# Side-chain edits in a minibinder against a Bacillales ATP-binding protein

The target was an ATP-binding protein from Bacillales, and the sequence used may represent a single domain. Its binding site was a mostly helical surface that mixed aromatic and charged side chains.

Target sequence: MKFTLNVNPDTQAIAFVDQVMDNYANVYNLPYKKELRFVVHELVINAVEAMGKIDACSEKEIQIHVYQSNEEIKVTVTDEAKGIAENDWDKVLQYDLNELDYSDRGRGLFFVKNMVDDIWFEHISETKFLVGISKKIYINEGL

The binder was a 94-residue miniprotein that faced this site with its first and third helices.

Starting binder sequence: GKEEKLRELKKNIIQRAFDGVVKRAEEEGLESVDEERIREILENIVKNIEKSIREVAAQEGLPEKVIRKLEKFARDAVDFLIRRIRFIDKMDKQ

The predicted pose of the binder on its target:
Amino acid sequence: MKFTLNVNPDTQAIAFVDQVMDNYANVYNLPYKKELRFVVHELVINAVEAMGKIDACSEKEIQIHVYQSNEEIKVTVTDEAKGIAENDWDKVLQYDLNELDYSDRGRGLFFVKNMVDDIWFEHISETKFLVGISKKIYINEGL
Amino acid sequence: GKEEKLRELKKNIIQRAFDGVVKRAEEEGLESVDEERIREILENIVKNIEKSIREVAAQEGLPEKVIRKLEKFARDAVDFLIRRIRFIDKMDKQ
């Protein structure tokens, strides 16, 4: 199972993605439905906030890619902001809640990191930044 | 090691905090209660987590300094999650 959403970087898009993720989790009877919704919300709101710091462009968007296998769910969120410098990736992921920078992505990403099995970053291009997560879903009733 | 055990405790605290906040959101709707009720909900969730921290601390022989850091971590986690989930619930109604 896989699907992609391309949305505007605004608050209506956040609510739309929330509803899509709820419907997806319910239709496929996923484990961790509420965690998945929270995690995806945090990734998307971070992308919207990061894009709010650049000059607005009606052509800019956020891409959410969801991939599900029998063993895991992967979600990637790609924005068109500057992203996190590669030298800072390990630091962002290793700091404690009380030690986190007040950056747009710091506190939300701390919770995401601790609620998923993997989190990673990627500079797709000079103008596109990706945050990905994966969560193991292997259960007795599987999908 | 001690660092691995502490990391596991913090993940458990986060999961318990998340479960507690989600349960209260389902029961009461966090977007529809006032700040005084939010503080009551926070204190109740934190109190239960602190009890669990103290029980684990007794079993593992954790020093008081570590216990207090875990209790502060728990409070900070519950506070963030309450405010974020309340914000999410408000967005869903708009």
């Amino acid at each position: 199972m896989k699907f992609t959403l391309n949305v505007n970087p605004d608050t209506q898009a956040i609510a739309f993605v929330d509803q899509v993720m709820d419907n997806y989790a319910n239709v496929y009877n996923l484990p961790y439905k509420k965690e998945l919704r929270f995690v995806v919300h945090e990734l998307v709101i971070n992308a919207v906030e990061a894009m709010g710091k650049i000059d607005a462009c009606s052509e800019k968007e956020i891409q959410i890619h969801v991939y599900q296998s029998n063993e895991e769910i992967k979600v990637t969120v790609t924005d068109e902001a500057k992203g996190i410098a590669e030298n800072d990736w390990d630091k962002v992921l290793q700091y404690d809640l009380n030690e986190l920078d007040y950056s747009d992505r710091g506190r939300g990403l701390f919770f995401v990191k601790n609620m998923v099995d993997d989190i990673w970053f990627e500079h797709i291009s000079e103008t596109k930044f990706l945050v990905g997560i994966s969560k193991k879903i292997y259960i007795n009733e599987g999908l | 090691g001690k660092e691995e055990k502490l990391r596991e405790l913090k993940k458990n605290i986060i999961q318990r905090a998340f479960d507690g906040v989600v349960k209260r959101a389902e029961e009461e709707g966090l977007e529809s209660v006032d700040e005084e009720r939010i503080r009551e909900i926070l204190e109740n969730i934190v109190k239960n987590i602190e009890k669990s921290i103290r029980e684990v601390a007794a079993q593992e022989g954790l020093p008081e300094k570590v216990i207090r850091k875990l209790e502060k971590f728990a409070r900070d986690a519950v506070d963030f999650l309450i405010r974020r989930i309340r914000f999410i619930d408000k967005m869903d109604k708009q």

All structures and outcomes were computed predictions, not measurements, and real binding may differ. Each step applied one or more edits to the best design so far.

## Helix 1 and the surface around target Asn114

Step 1 combined Lys11Arg, Asn44Glu and Phe73Ile. Binder Lys11 had rested against target Asn114, binder Phe73 on helix 3 had covered target Leu97 and Phe110, and binder Asn44 on helix 2 had made no lasting contact. The combination was predicted to improve binding, and all three edits were carried forward. Arg11 stayed against target Asn114 and hydrogen-bonded to the backbone of target Lys113 and Val116, despite the nearby positive charge of target Lys135. Ile73 only grazed target Phe110, and Glu44 remained uninvolved. Arginine's multiple hydrogen-bond donors may have supplied the gain, although no edit was isolated.

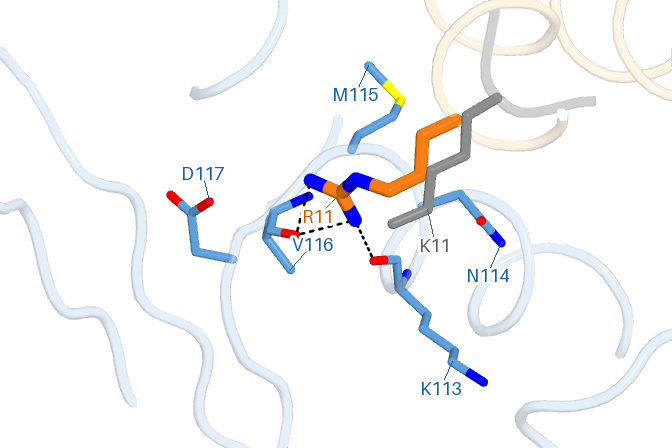
Lys11Arg beside target Lys113, Asn114 and Val116, with the old side chain gray, the new one orange and target residues blue. Throughout, dashed lines are the polar contacts of just the one model drawn; the discussion ignores those that don't recur across predictions.

Step 2 introduced Arg11Asn, Ile14Leu and Lys69His. In the binder, Arg11 had held the target backbone, Ile14 had nestled among target Phe110, Phe111, Asn114 and Met115, and Lys69 had touched target Leu97. This variant was predicted to bind far more weakly. Asn11 lost the backbone bonds, Leu14 kept only the two phenylalanines, and His69 had no stable partner. Shorter reach at position 11 and altered branching at 14 plausibly loosened helix 1.

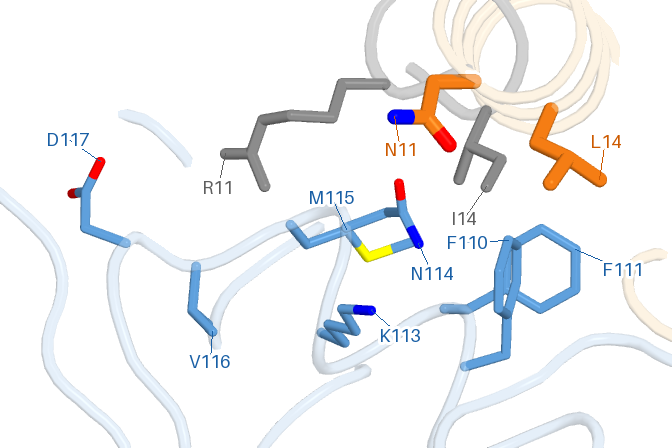
Ile14Leu and Arg11Asn near target Phe110, Phe111, Asn114 and Met115.

In step 3, Lys10Arg replaced a helix 1 lysine that had just brushed target Asn114. The edit was predicted to be harmless but offered no advantage and was not kept. Arg10 lay against target Phe110, a contact that apparently added little.

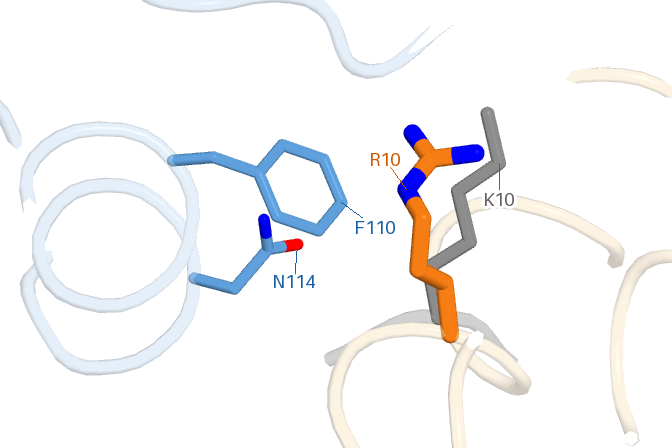
Lys10Arg with target Phe110 and Asn114.

## The surface around target Phe38

Step 4 made the edits Arg11His, Arg84His and Asp92Glu. Binder Arg11 had bonded to the target backbone. On helix 3, Arg84 had lain over target Phe38 and His41 while forming a salt bridge with target Glu42, and Asp92 had paired with target Arg37. Together the edits were expected to reduce affinity sharply. His11 bonded instead to the backbone of target Asn114, His84 traded its salt bridge for a hydrogen bond, and Glu92 preserved its pairing. Histidine, shorter and mostly neutral, was probably a poor substitute for one or both arginines.

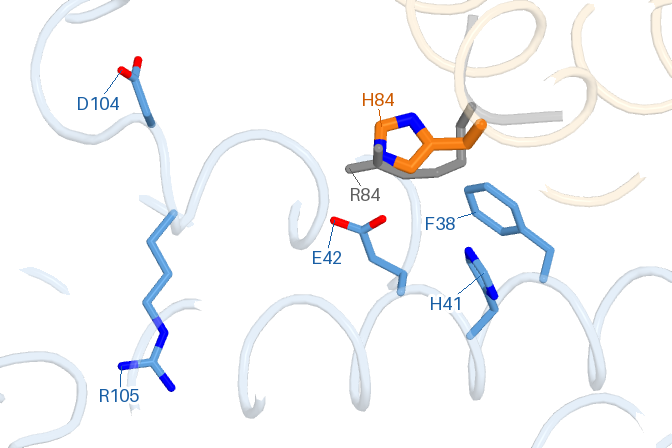
Arg84His beside target Phe38, His41 and Glu42.

Leu81Ala, in step 5, shortened a helix 3 side chain that had touched target Phe38. It was predicted to be very harmful. Ala81 made no stable contact, and helix 1 lost polar links to target Lys34, Glu35 and Lys113. The leucine's hydrophobic bulk may therefore have both covered the ring and helped position the neighbouring helix.

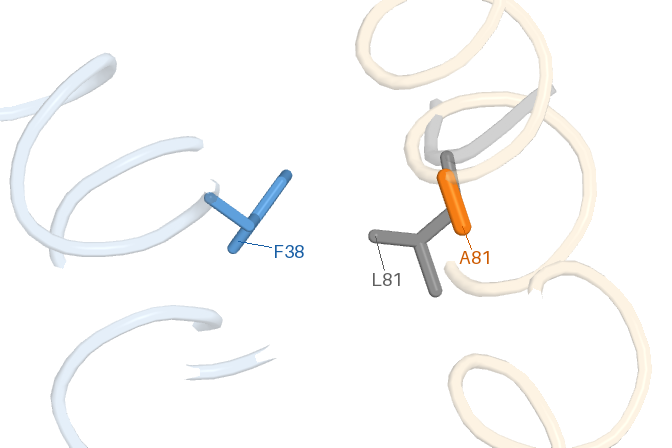
Leu81Ala facing target Phe38.

Step 6 combined Glu26Leu, Leu81Phe and Phe87Leu. Binder Glu26 had formed a salt bridge with target Lys34, while binder Leu81 and Phe87 had touched target Phe38 and His41, respectively. Predicted binding was essentially unchanged, and the edits were dropped. Phe81 reached target Phe38, Phe111 and Met115, but Leu26 could not form the salt bridge and Leu87 lost contact. Broader packing at position 81 may have offset those losses.

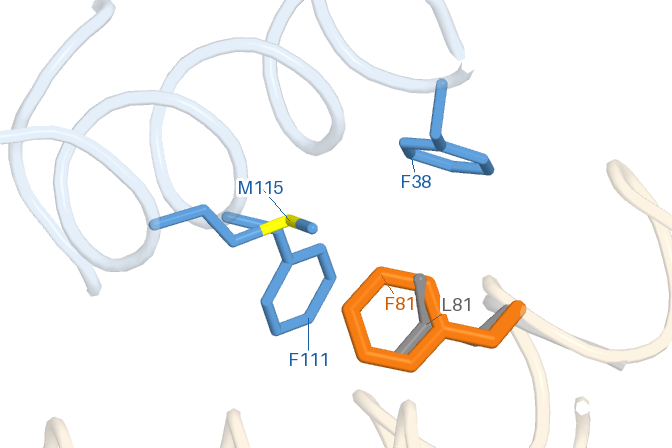
Leu81Phe among target Phe38, Phe111 and Met115.

Step 7 tested Phe80Trp on helix 3, where the phenylalanine had fitted among target Phe38, Glu42, Asp104, Arg107, Gly108 and Phe111. The variant was inferior by the score. Of these target residues, Trp80 retained only Glu42, Gly108 and Phe111, and binder Asp79 lost its salt bridge to target Arg107. The larger ring probably sat less well in this hollow.

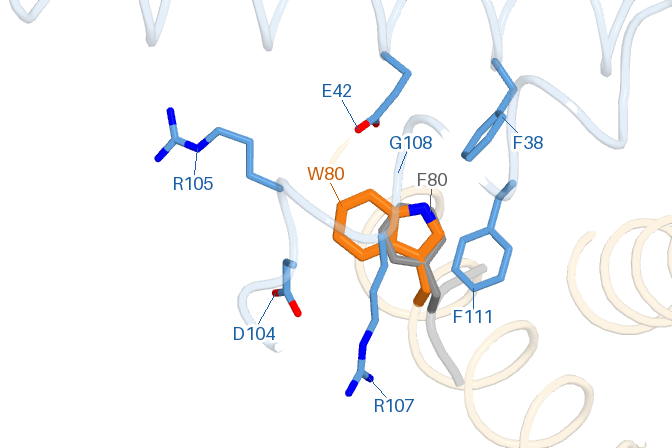
Phe80Trp surrounded by target Phe38, Glu42, Arg107, Gly108 and Phe111.

Step 8 brought together Arg11Asn, Phe18Glu and Arg84Phe. The binder's arginines had engaged the target backbone and target Glu42, and its Phe18 on helix 1 had contacted target Lys34, Glu35, Phe38 and Met115. Expected affinity stayed about level, and the variant was not retained. The binder, however, adopted a different pose. Asn11 and Glu18 made no lasting contact, while Phe84 took over the former partners of Phe18. This suggested that the patch favored an aromatic ring, but said little about these edits in the original orientation.

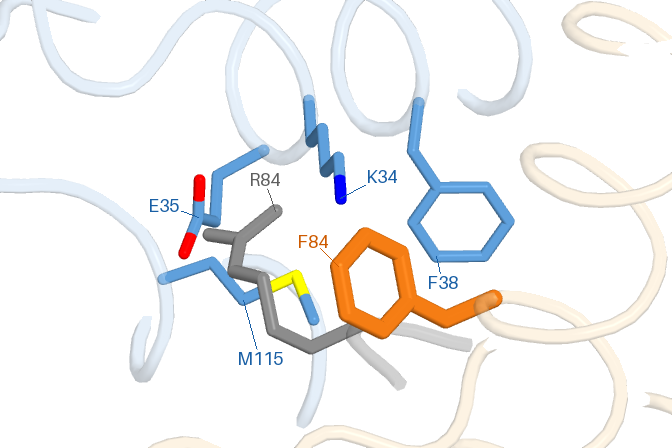
Arg84Phe near target Lys34, Glu35, Phe38 and Met115, with the old binder laid onto the new pose.

## Flanking contacts at target Glu35, His41 and Leu97

The edits in step 9 were Arg11Lys, Gln15Met and Ile88Val. Binder Arg11 and Gln15 had hydrogen-bonded to the target backbone and target Glu35, respectively, and binder Ile88 had touched target His41. The set was predicted to impair binding. Lys11 merely rested on target Asn114, Met15 lay against target Glu35 and Met115, and Val88 still met target His41. The lost hydrogen bonds were a likely cause.

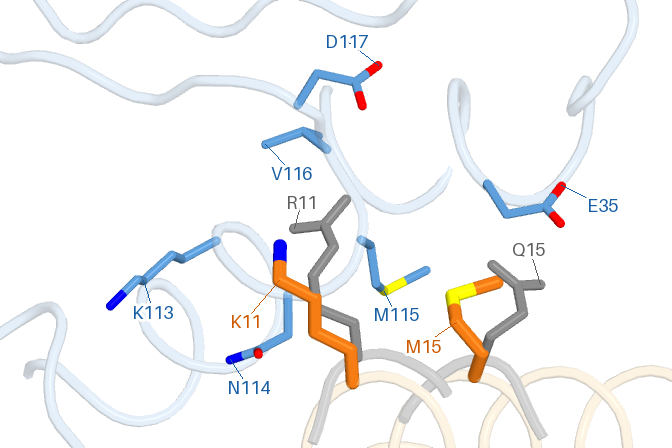
Arg11Lys and Gln15Met with target Glu35 and the stretch from Lys113 to Asp117.

Step 10 tested Ile88Met alone, at a helix 3 position whose only partner had been target His41. The edit was expected to enhance affinity and became part of the best design so far. Met88 kept that contact and extended to target Arg37 and Phe38. Its longer, flexible chain probably followed the target helix more closely, outweighing the loss of the salt bridge between binder Asp79 and target Arg107.

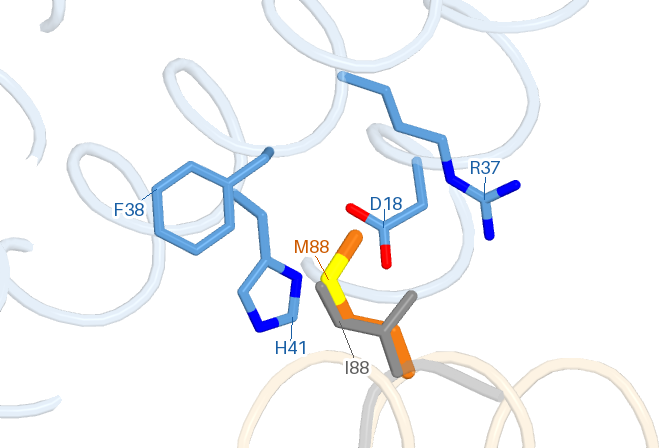
Ile88Met beside target Arg37, Phe38 and His41.

In step 11, Lys72Arg changed a helix 3 residue that had leaned on target Leu97. It was predicted to be harmless, with no gain, and was set aside. Arg72 only skimmed target Tyr95 and Leu97, uncharged loop residues that seemingly had little to offer an arginine.

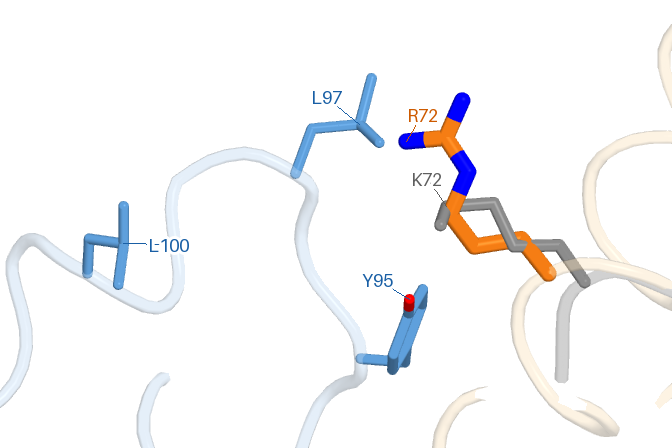
Lys72Arg near target Tyr95, Leu97 and Leu100.

## Target Phe111, Met115 and their surroundings

Step 12 joined Phe18Trp and Ala77Gly with Lys72Arg. Binder Phe18 had occupied the patch beside target Met115, binder Ala77 had touched target Phe111, and binder Lys72 had met target Leu97. The resulting design was predicted to bind more weakly. Trp18 kept the same partners and hydrogen-bonded to target Glu35, which lost its bond with binder Gln15. Gly77 and Arg72 scarcely reached the target. Glycine may have cost both packing and helix stability, though the larger ring could also have contributed.

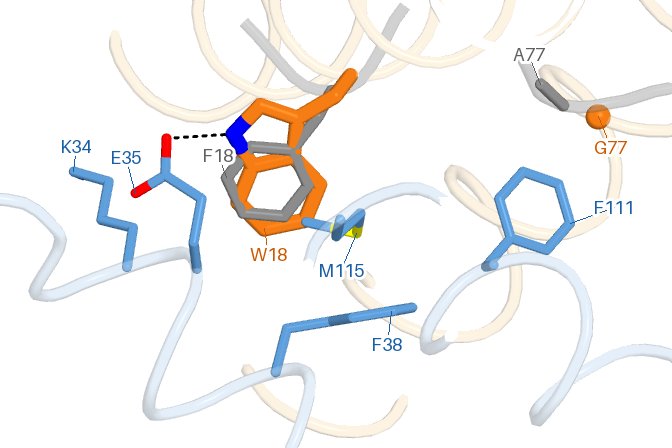
Phe18Trp and Ala77Gly with target Lys34, Glu35, Phe38, Phe111 and Met115.

Step 13 comprised Gln15Phe, Ile73Val and Phe80Leu. Binder Gln15 had bonded to target Glu35, binder Ile73 had lacked a stable partner, and binder Phe80 had contacted target Phe38, Glu42, Gly108 and Phe111. By the score, this design was far inferior. Leu80 kept only target Phe111, while Phe15 and Val73 made glancing contacts. An underfilled hollow and a missing hydrogen bond probably added up.

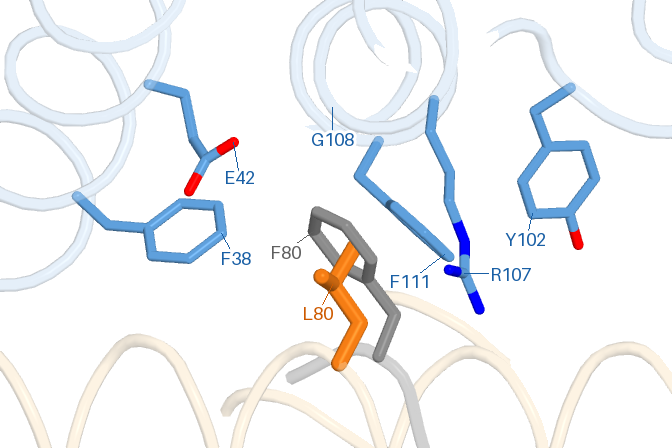
Phe80Leu among target Phe38, Glu42, Gly108 and Phe111.

Step 14 removed the same ring from that hollow with the single edit Phe80Val. This was predicted to be harmful. Like leucine, Val80 reached only target Phe111. Taken with the tryptophan result, this suggested that the site suited the size and flat shape of phenylalanine, and that hydrophobicity alone was insufficient.

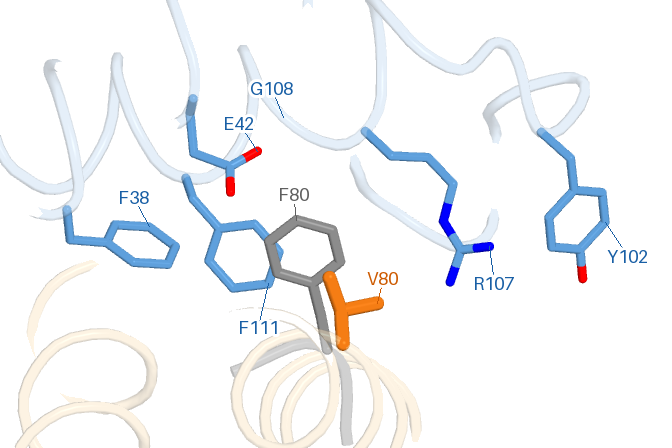
Phe80Val among target Phe38, Glu42, Gly108 and Phe111.

Phe18Met, in step 15, replaced the ring lying against target Lys34, Glu35, Phe38 and Met115. The edit was expected to reduce affinity greatly. Met18 touched the same residues, and binder Gln15 shifted its hydrogen bond from target Glu35 to the backbone of target Asn114. The contacts did not explain so large a loss, although a flexible chain might have filled the patch less firmly than a rigid ring.

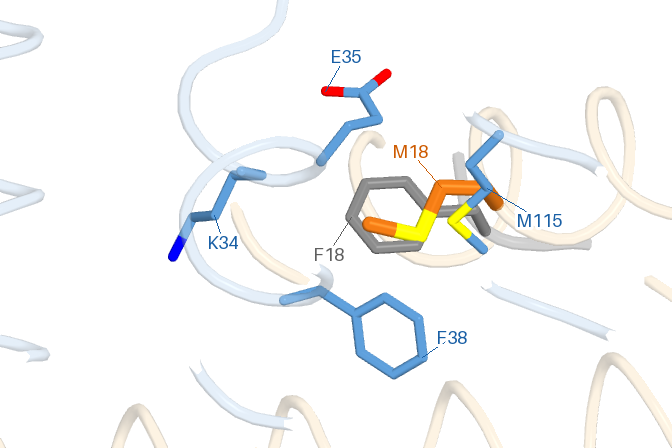
Phe18Met against target Lys34, Glu35, Phe38 and Met115.

Step 16 applied Arg83Tyr to a helix 3 residue with no sustained target contact. The edit was predicted to leave binding about the same and was not adopted. Tyr83 likewise found no partner, consistent with a position outside the interface.

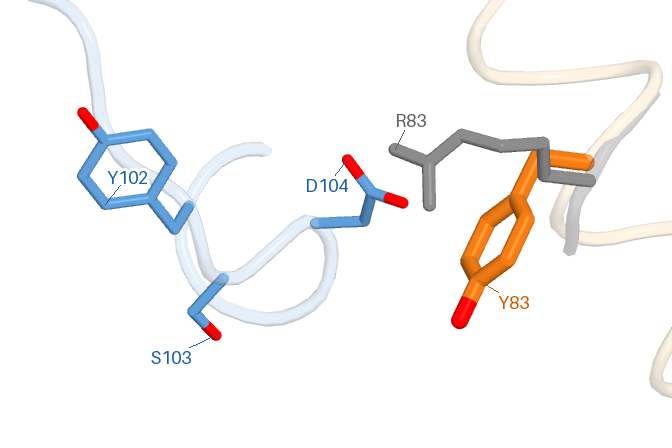
Arg83Tyr with target Tyr102, Ser103 and Asp104.

Step 17 combined Gln15Met, Lys69Leu and Ile73Ala. In the binder, Gln15 had bonded to target Glu35, Lys69 had rested on target Leu97, and Ile73 had made no regular contact. These edits were predicted to impair binding. Met15 touched target Met115, Leu69 disengaged, and Ala73 met target Leu97, while binder Asp76 lost its hydrogen bond to target Tyr95. The new nonpolar contacts apparently did not repay the lost polar ones.

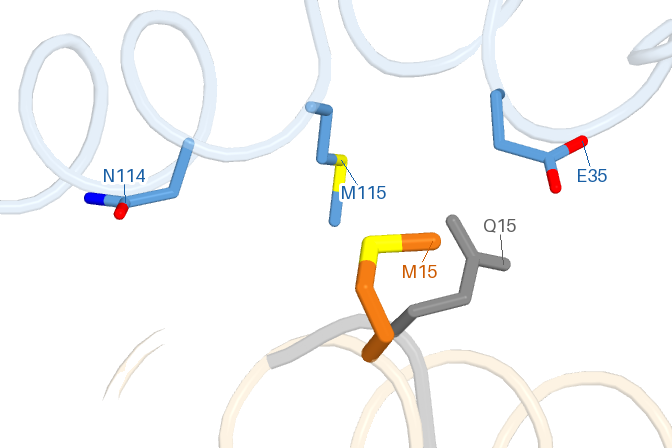
Gln15Met near target Glu35, Asn114 and Met115.

## The interface as a whole

The best design overall came from step 10 and carried Lys11Arg, Asn44Glu, Phe73Ile and Ile88Met. It was predicted to bind more tightly than the starting design, and its interface was modelled with confidence.

Final binder sequence: GKEEKLRELKRNIIQRAFDGVVKRAEEEGLESVDEERIREILEEIVKNIEKSIREVAAQEGLPEKVIRKLEKIARDAVDFLIRRIRFMDKMDKQ

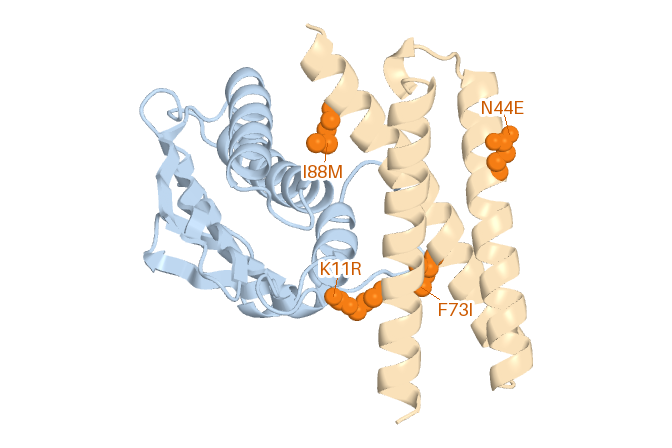
The final complex, with the target pale blue, the binder pale orange and side chains that differ from the start shown as orange spheres.

The predictions favored a binder that covered target Phe38, Phe111 and Met115 with closely fitting hydrophobic side chains. Single edits supported phenylalanine at binder positions 18 and 80, a residue with leucine's bulk at 81, and methionine at 88. Combined edits pointed less directly to isoleucine at 14 and to polar anchors around this core: binder Arg11 for the target backbone, binder Gln15 for target Glu35, and binder Arg84 for target Glu42.

Binder positions 10, 72 and 83 tolerated the single edits tried. In this pose, the predictions argued against shrinking position 81, resizing 80 or removing the ring at 18, and more tentatively against replacing the polar anchors with shorter or nonpolar side chains.